The target is mitochondrial glutaredoxin-2 from Apocrita.

Target sequence: MGSVSSTKRPIMPSTRDLVNELIAKDSIVIFSKTYCPYCTMAKKVFDSLKKTYTAVELDDREDAQEIQDVLGEITGARTVPRVFLNGECLGGGTDVKKLYENGELEKKF

Starting nanobody, numbered sequentially along the chain: QLQLVESGGGLVQAGGSMRLSCAASRNFNFKGMGWHRQAPGKQRELVAKIEDGRTDYADSVKGRFTISRDNTKNTVYLQMNSLKVEDTAVYYCAAGLFPGTFNYWGQGTQVTVSS

In silico complex, binder last:
């Protein structure tokens, strides 16, 4: 665990622009970390539906924390996975799995 | 990739009407859409916006312009009536994913009102 400030990090305007660009990059965009089991869970859901997605892997990105801060601001959660379908936040891995299992995810295509 | 494409601009006589349209290049879940304009030498200003069925207008266009949105498409319209020379500007379509924001912009369409 690196250095942790006791004060809130400022969110840079360029980071908000970046996150919005990433969300619009593909129909399905997953903010992810490569070793995260819930991220794998979300990816497998879309694989099962034969849907392509773009994974934005946050491992080792210098701006990873800032990206997660923006995701927290705009979706209410900063954790990965953070899953977007055509700009709609579907939630995290368990949320996506639930939507898949109850048949609701398929209706969004 | 995702683009907002304006149409309907051009030359119109004062007192006339014009309808602008803007469509997203693909299906996308925008929270709100709107129109801004920029006259030569002026700052870009909000003209009209629509979010969750609620509309808001600049004072200078109230009663003359109407914004509407097609619920089945990512398309927004601006009906402009009783046009004045002062309405001459480049009109930009804008949209956002989150309340009160505009993060995606069109290329703009010229509206020229001649006397």
């Amino acid at each position: 665990m690196g250095s942790v400030s006791s004060t809130k990090r400022p969110i840079m305007p360029s980071t908000r622009d970046l996150v919005n660009e990433l969300i619009a990059k593909d129909s399905i965009v997953i903010f992810s970390k490569t070793y995260c089991p819930y991220c794998t869970m979300a990816k497998k859901v879309f694989d099962s539906l034969k849907k392509t997605y773009t994974a934005v892997e946050l491992d080792d990105r210098e701006d990873a924390q800032e990206i997660q801060d923006v995701l927290g601001e705009i979706t209410g959660a900063r954790t990965v996975p953070r899953v977007f379908l055509n700009g709609e936040c579907l939630g995290g891995g368990t949320d996506v799995k639930k939507l898949y299992e109850n048949g609701e995810l398929e209706k969004k295509f | 990739q995702l683009q907002l494409v304006e149409s309907g601009g051009g030359l119109v006589q004062a007192g006339g009407s014009m309808r602008l349209s803007c469509a997203a290049s693909r299906n996308f879940n925008f929270k709100g859409m709107g129109w801004h304009r920029q006259a030569p030498g002026k700052q870009r200003e909000l003209v009209a916006k629509i979010e969750d069925g609620r509309t808001d207008y600049a004072d200078s266009v109230k009663g003359r312009f109407t914004i509407s949105r097609d619920n089945t498409k990512n398309t927004v319209y601006l009906q402009m009536n009783s046009l004045k020379v002062e309405d001459t500007a480049v009109y930009y379509c804008a949209a956002g994913l989150f309340p009160g924001t505009f993060n995606y912009w069109g290329q703009g369409t010229q509206v020229t009102v001649s006397s």

Every structure and binding outcome here was computed rather than measured.

## Design 1: L97Q

The CDR3 mutation L97Q was predicted to weaken binding sharply relative to the starting nanobody, which remained the parent. L97 had rested against target I23 and G87, whereas the glutamine variant could not be placed on the target with confidence. An isoleucine beside a glycine offers a largely nonpolar surface, so the likely cost was burying an amide without good hydrogen-bond partners.

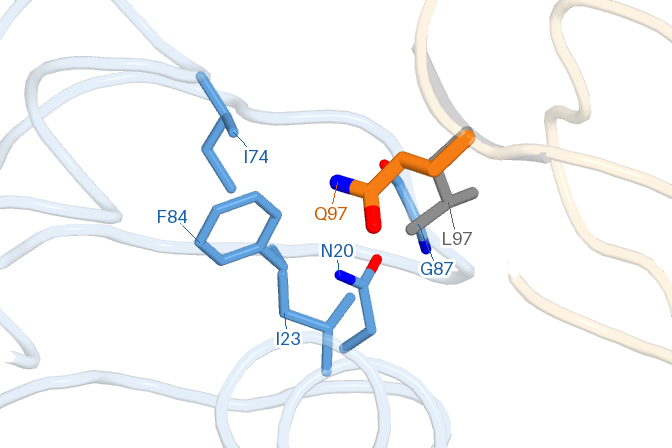
L97Q overlaid on the parent's pose, with the old side chain gray, the new one orange and target N20, I23, I74, F84 and G87 blue. The close-ups each come from a single predicted structure, whose polar contacts are dashed; the text goes by what most predictions agree on, which may be fewer bonds.

## Design 2: F28Y+Y104F

With F28Y+Y104F, computed binding went down steeply. In the parent, F28 of CDR1 lay across target I23, A24, N86 and G87, while Y104 of CDR3 touched target N20 and A24 and hydrogen-bonded to the N20 backbone. The mutations added a hydroxyl to one ring and removed it from the other, and no reliable pose emerged. Either change could have been responsible.

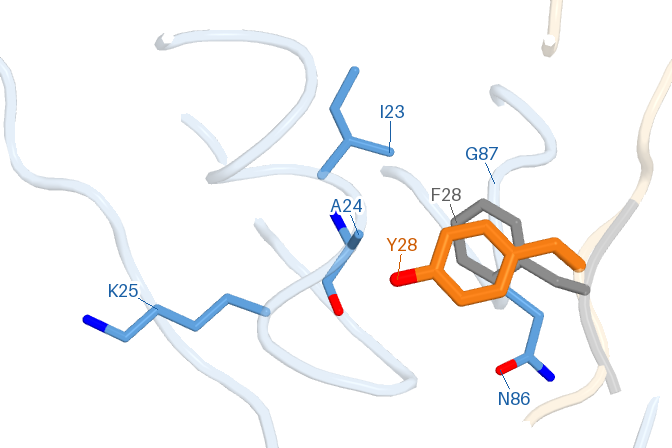
F28Y superimposed on the parent's pose, near target I23, A24, N86 and G87.

## Design 3: F28Y

F28Y alone was predicted to bind far more weakly than the parent. The added hydroxyl was thus enough to leave the pose uncertain, even with binder Y104 intact. Phenylalanine had bridged the target's helix at I23 and A24 and its loop at N86 and G87, and that niche probably had little room for a polar extension of the ring.

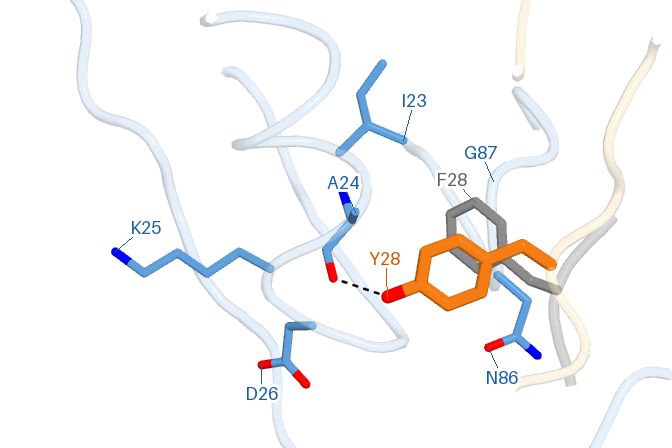
F28Y with target I23, A24, K25, D26, N86 and G87.

## Design 4: L97F

Computed binding fell with L97F, and the parent was kept. Leucine's contacts with target I23 and G87 gave way to an arrangement too uncertain to interpret. Since phenylalanine is also hydrophobic, the result suggested that shape mattered here: a broad, rigid ring may not settle where a smaller, branched side chain does.

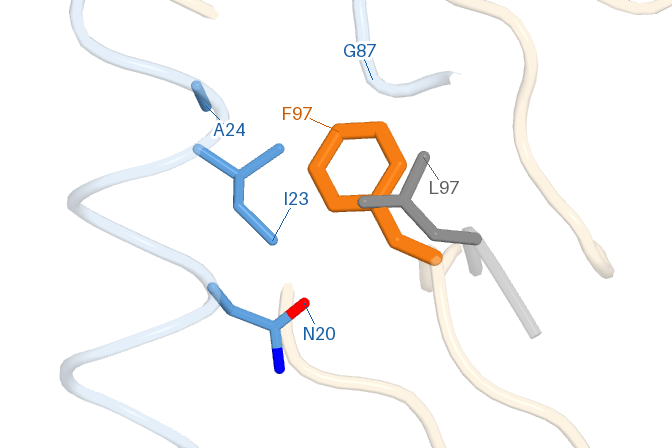
L97F beside target N20, I23, A24 and G87.

## Design 5: N27K+F98Y

N27K+F98Y was predicted to strengthen binding, and this design became the parent. In CDR1, N27 had only grazed target N86, but the longer lysine reached the backbone of target K108 and formed a hydrogen bond. In CDR3, Y98 leaned on target I74 as phenylalanine had. A lysine amine is a good donor for a backbone carbonyl, which made the new bond a plausible explanation, although neither mutation was tested alone.

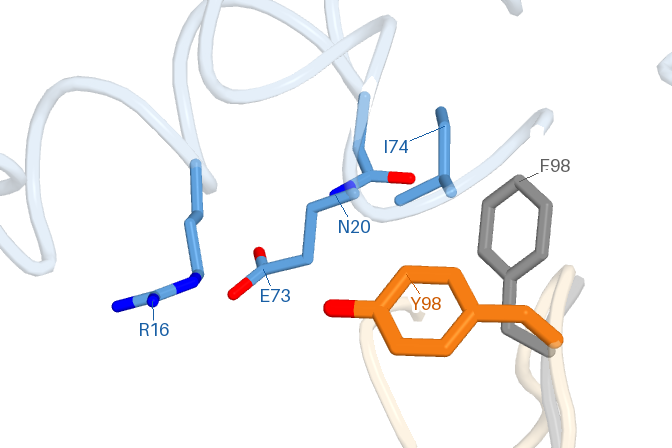
F98Y with target R16, N20, E73 and I74.

## Design 6: R26E+F28S

Against the new parent, R26E+F28S brought a large drop in computed binding. Binder R26 had hydrogen-bonded to target N86 and the backbone of A24, next to the patch covered by binder F28. Glutamate cannot stand in for arginine as a donor, and serine supplies little of a ring's nonpolar surface. Both losses may have contributed, but there was no dependable pose to examine.

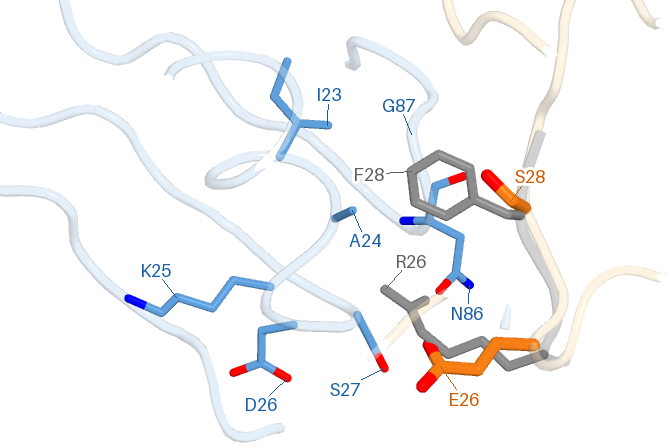
R26E+F28S laid onto the parent's pose, with target I23 through S27, N86 and G87.

## Design 7: R26V+Y104Q

The R26V+Y104Q design was predicted to bind much more weakly, and its position on the target was unresolved. In the parent, R26 and Y104 had bonded to the backbone of the same target helix, at A24 and N20 respectively. Valine has no side-chain donor, and glutamine, though able to donate, lacks tyrosine's reach and flat face. The pair probably loosened the hold on that helix.

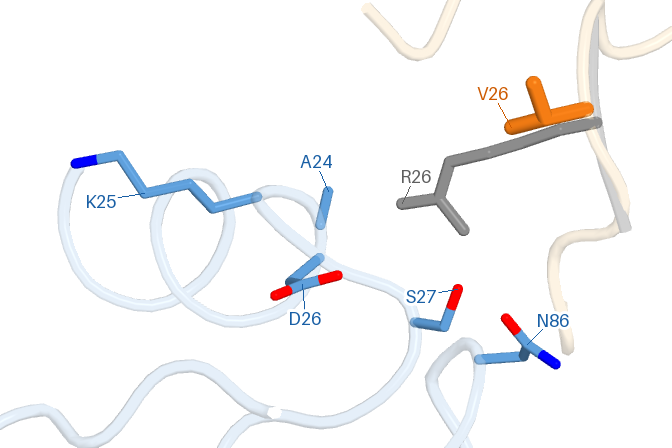
R26V overlaid on the parent's pose, near target A24, K25, D26, S27 and N86.

## Design 8: F28S+Y104L

F28S+Y104L was predicted to weaken binding severely. It removed the aromatic rings that had met target A24 from CDR1 and CDR3, and no convincing complex was modelled. Leucine kept some hydrophobic character at binder position 104 but had no hydroxyl to offer the target N20 backbone, while serine was presumably too small to span target I23 and G87.

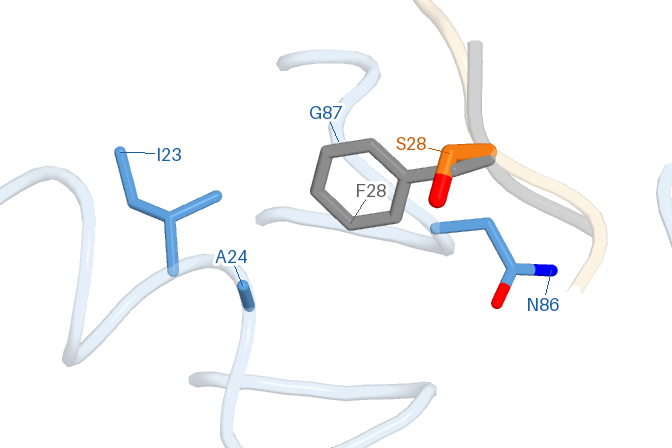
F28S placed on the parent's pose, with target I23, A24, N86 and G87.

## Design 9: Y98F+N103T

Computed binding went down with Y98F+N103T, so neither mutation was kept. Binder Y98 had touched target I74, and F98 reached R16 and V70 as well. T103 preserved the packing of binder N103 against target N20 and added a hydrogen bond to it, and binder L97 also gained contact with N20. These richer contacts did not explain the decline.

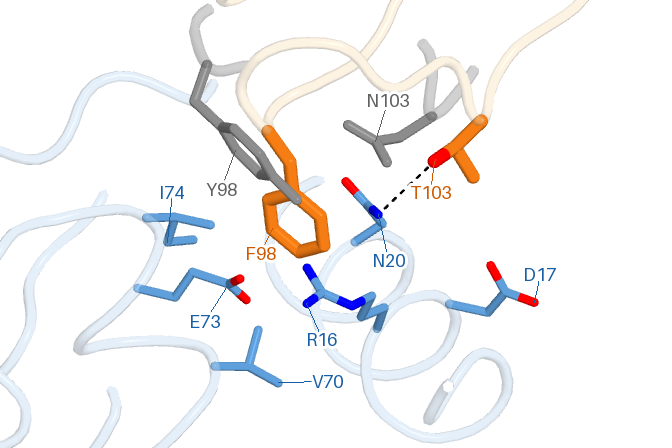
Y98F+N103T among target R16, D17, N20, V70, E73 and I74.

## Design 10: N29D+Y104R

For N29D+Y104R, the prediction was much weaker binding, with no trustworthy pose. Binder N29 had been hydrogen-bonded to the backbone of target N86, partly through its own main chain, and had lain against target E88. Aspartate would lose the side-chain donor and bring a negative charge near that glutamate. Arginine meanwhile replaced the Y104 ring with a flexible, charged chain beside target A24. The two effects could not be separated.

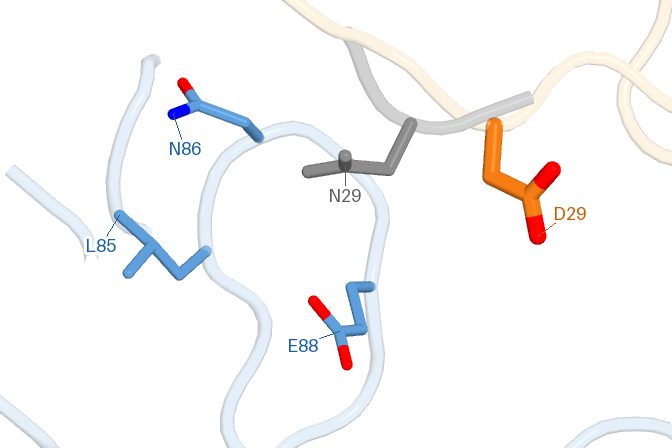
N29D next to target L85, N86 and E88.

## Design 11: L97F

L97F, now made in the parent carrying K27 and Y98, lowered computed binding drastically. As before, leucine's fit against target I23 and G87 was replaced by an ill-defined pose. Seeing a loss in both backgrounds supported the idea that the ring itself suited this site poorly.

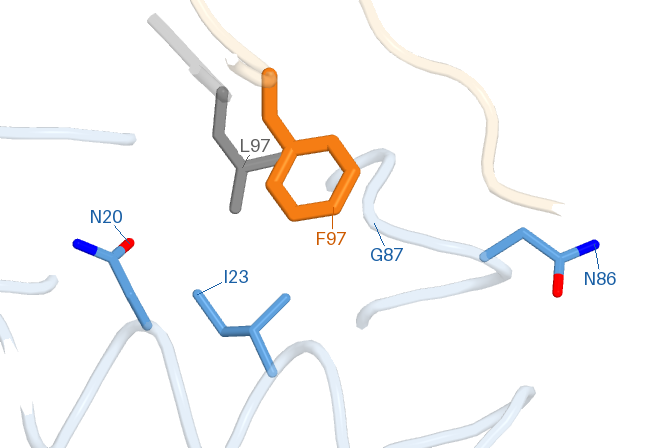
L97F with target N20, I23, N86 and G87.

## Design 12: K27E+Y104H

K27E+Y104H was predicted to bind far more weakly than the parent, and its contacts could not be assigned reliably. Glutamate could not donate the hydrogen bond that binder K27 had made to the target K108 backbone. Histidine retained a ring at binder position 104, but a shorter, more polar one that may have been unable to cover target A24 while reaching the N20 backbone. Which mattered more remained open.

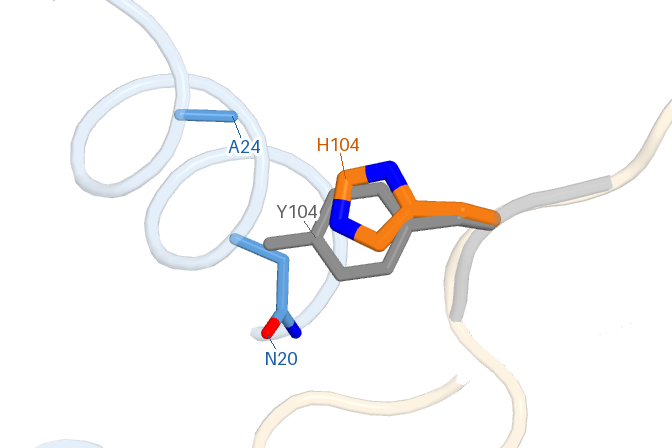
Y104H superimposed on the parent's pose, beside target N20 and A24.

## Design 13: F28L

Computed binding dropped a long way with F28L. The parent's ring had covered target I23, A24, N86 and G87, and leucine gave no settled arrangement in its place. Hydrophobicity alone was apparently insufficient. Together with F28Y, this pointed to a close fit for phenylalanine, whose flat face can lie against small residues and exposed backbone.

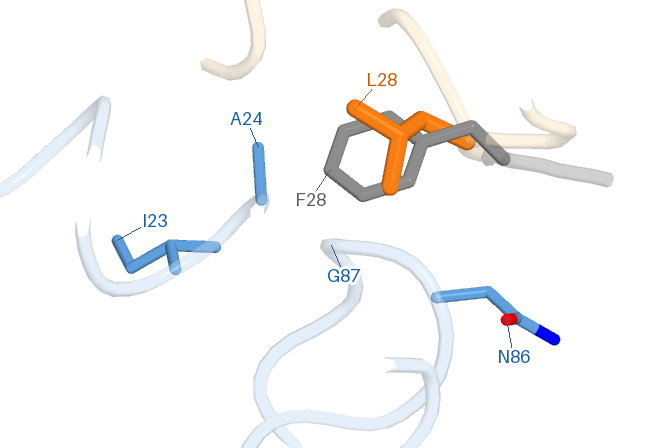
F28L with target I23, A24, N86 and G87.

## Design 14: Y104T

Y104T was predicted to weaken binding and was not carried forward. Tyrosine had packed against target N20 and A24 and bonded to the N20 backbone, whereas threonine made no consistent contact with the target. Its hydroxyl sits close to the main chain, so it probably could not cross the gap. This single mutation showed that Y104 contributed in the model, without distinguishing its ring from its hydrogen bond.

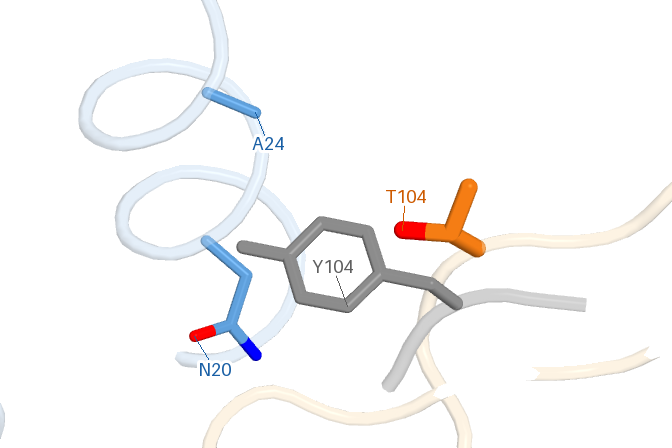
Y104T near target N20 and A24.

## Design 15: F28K

With F28K, the nanobody was predicted to bind much more weakly, and no clear pose was found. Lysine put a narrow, charged chain where the ring had met target I23, A24, N86 and G87. It likely gave up packing surface while adding the cost of stripping water from an amine.

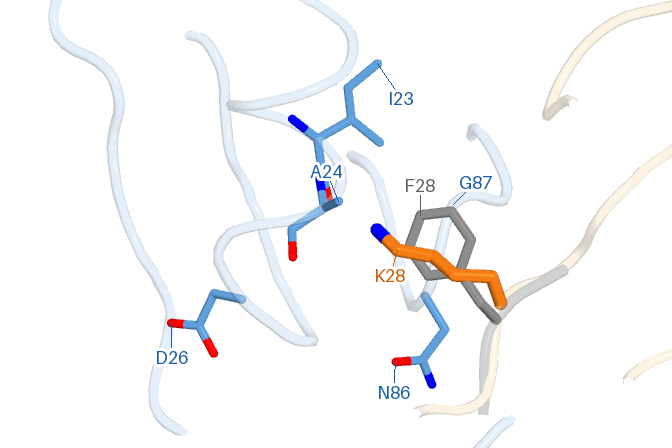
F28K laid onto the parent's pose, with target I23, A24, D26, N86 and G87.

## Design 16: L97I+Y98H

L97I+Y98H reduced computed binding, leaving the parent unchanged. Binder I97 still touched target I23 but exchanged G87 for N20, and H98 stayed against target I74. Moving the branch point at position 97 may have drawn its packing away from the target's loop, or histidine may have been too polar a partner for I74.

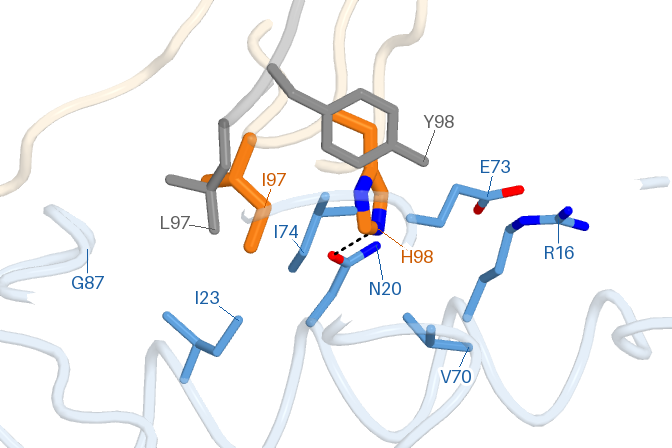
L97I+Y98H among target R16, N20, I23, V70, E73, I74 and G87.

## Design 17: Y98I

The Y98I design was predicted to bind more tightly and became the parent, with K27 retained. Isoleucine contacted target I74 just as tyrosine had, so the contacts alone did not account for the gain. One reading was that a compact aliphatic side chain matched this nonpolar spot better. In any case, binder position 98 needed neither a ring nor a hydroxyl.

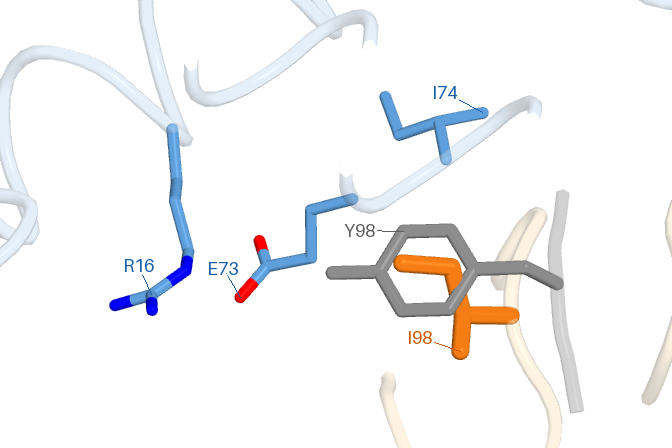
Y98I beside target R16, E73 and I74.

## Design 18: R26S

R26S sent computed binding far below that of the new parent and was dropped. Arginine had hydrogen-bonded to target N86 and the A24 backbone, and with serine the complex could no longer be modelled confidently. Serine was probably too short to reach those partners. Unlike the earlier pairs containing R26E and R26V, this design isolated the loss of the arginine.

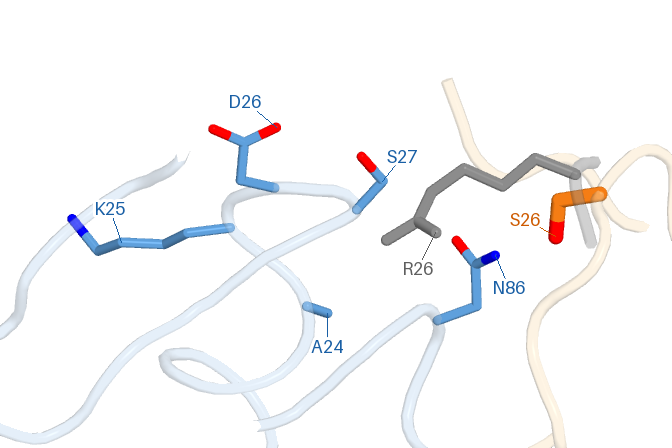
R26S with target A24, K25, D26, S27 and N86.

## The final design

The best was design 17, which differed from the start by N27K+F98I. It was predicted to bind far more tightly than the starting nanobody, although confidence in its modelled interface was only moderate.

Final sequence: QLQLVESGGGLVQAGGSMRLSCAASRKFNFKGMGWHRQAPGKQRELVAKIEDGRTDYADSVKGRFTISRDNTKNTVYLQMNSLKVEDTAVYYCAAGLIPGTFNYWGQGTQVTVSS

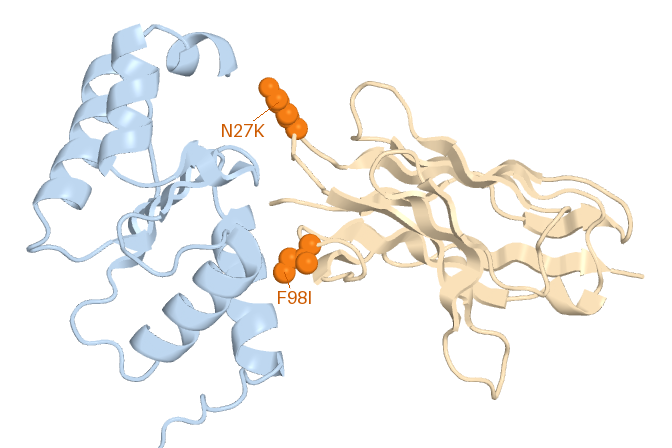
The whole final complex, with the target pale blue, the binder pale orange and the N27K+F98I side chains as orange spheres.

## What this target wants from a binder

The predictions favored a binder that covered the target's helix at N20, I23 and A24 together with its loop at N86 and G87. Binder F28 and L97 supplied the nonpolar core, and shape appeared to count: tyrosine, leucine and lysine at 28, and glutamine and phenylalanine at 97, each lowered computed binding on their own.

Around that core, the favored side chains were long enough to hydrogen-bond to the target's backbone: arginine at binder position 26, tyrosine at 104 and, less certainly, lysine at 27. Binder N29 and N103 stayed against target N86 and N20 respectively, but were changed only in pairs. Position 98 had room for improvement, with isoleucine preferred to tyrosine against target I74.

The predictions argued against shortening binder R26 or Y104 and against adding polarity or altering shape at 28 and 97. Acidic residues at binder positions 26, 27 and 29 also looked unfavorable, though that evidence came entirely from paired mutations.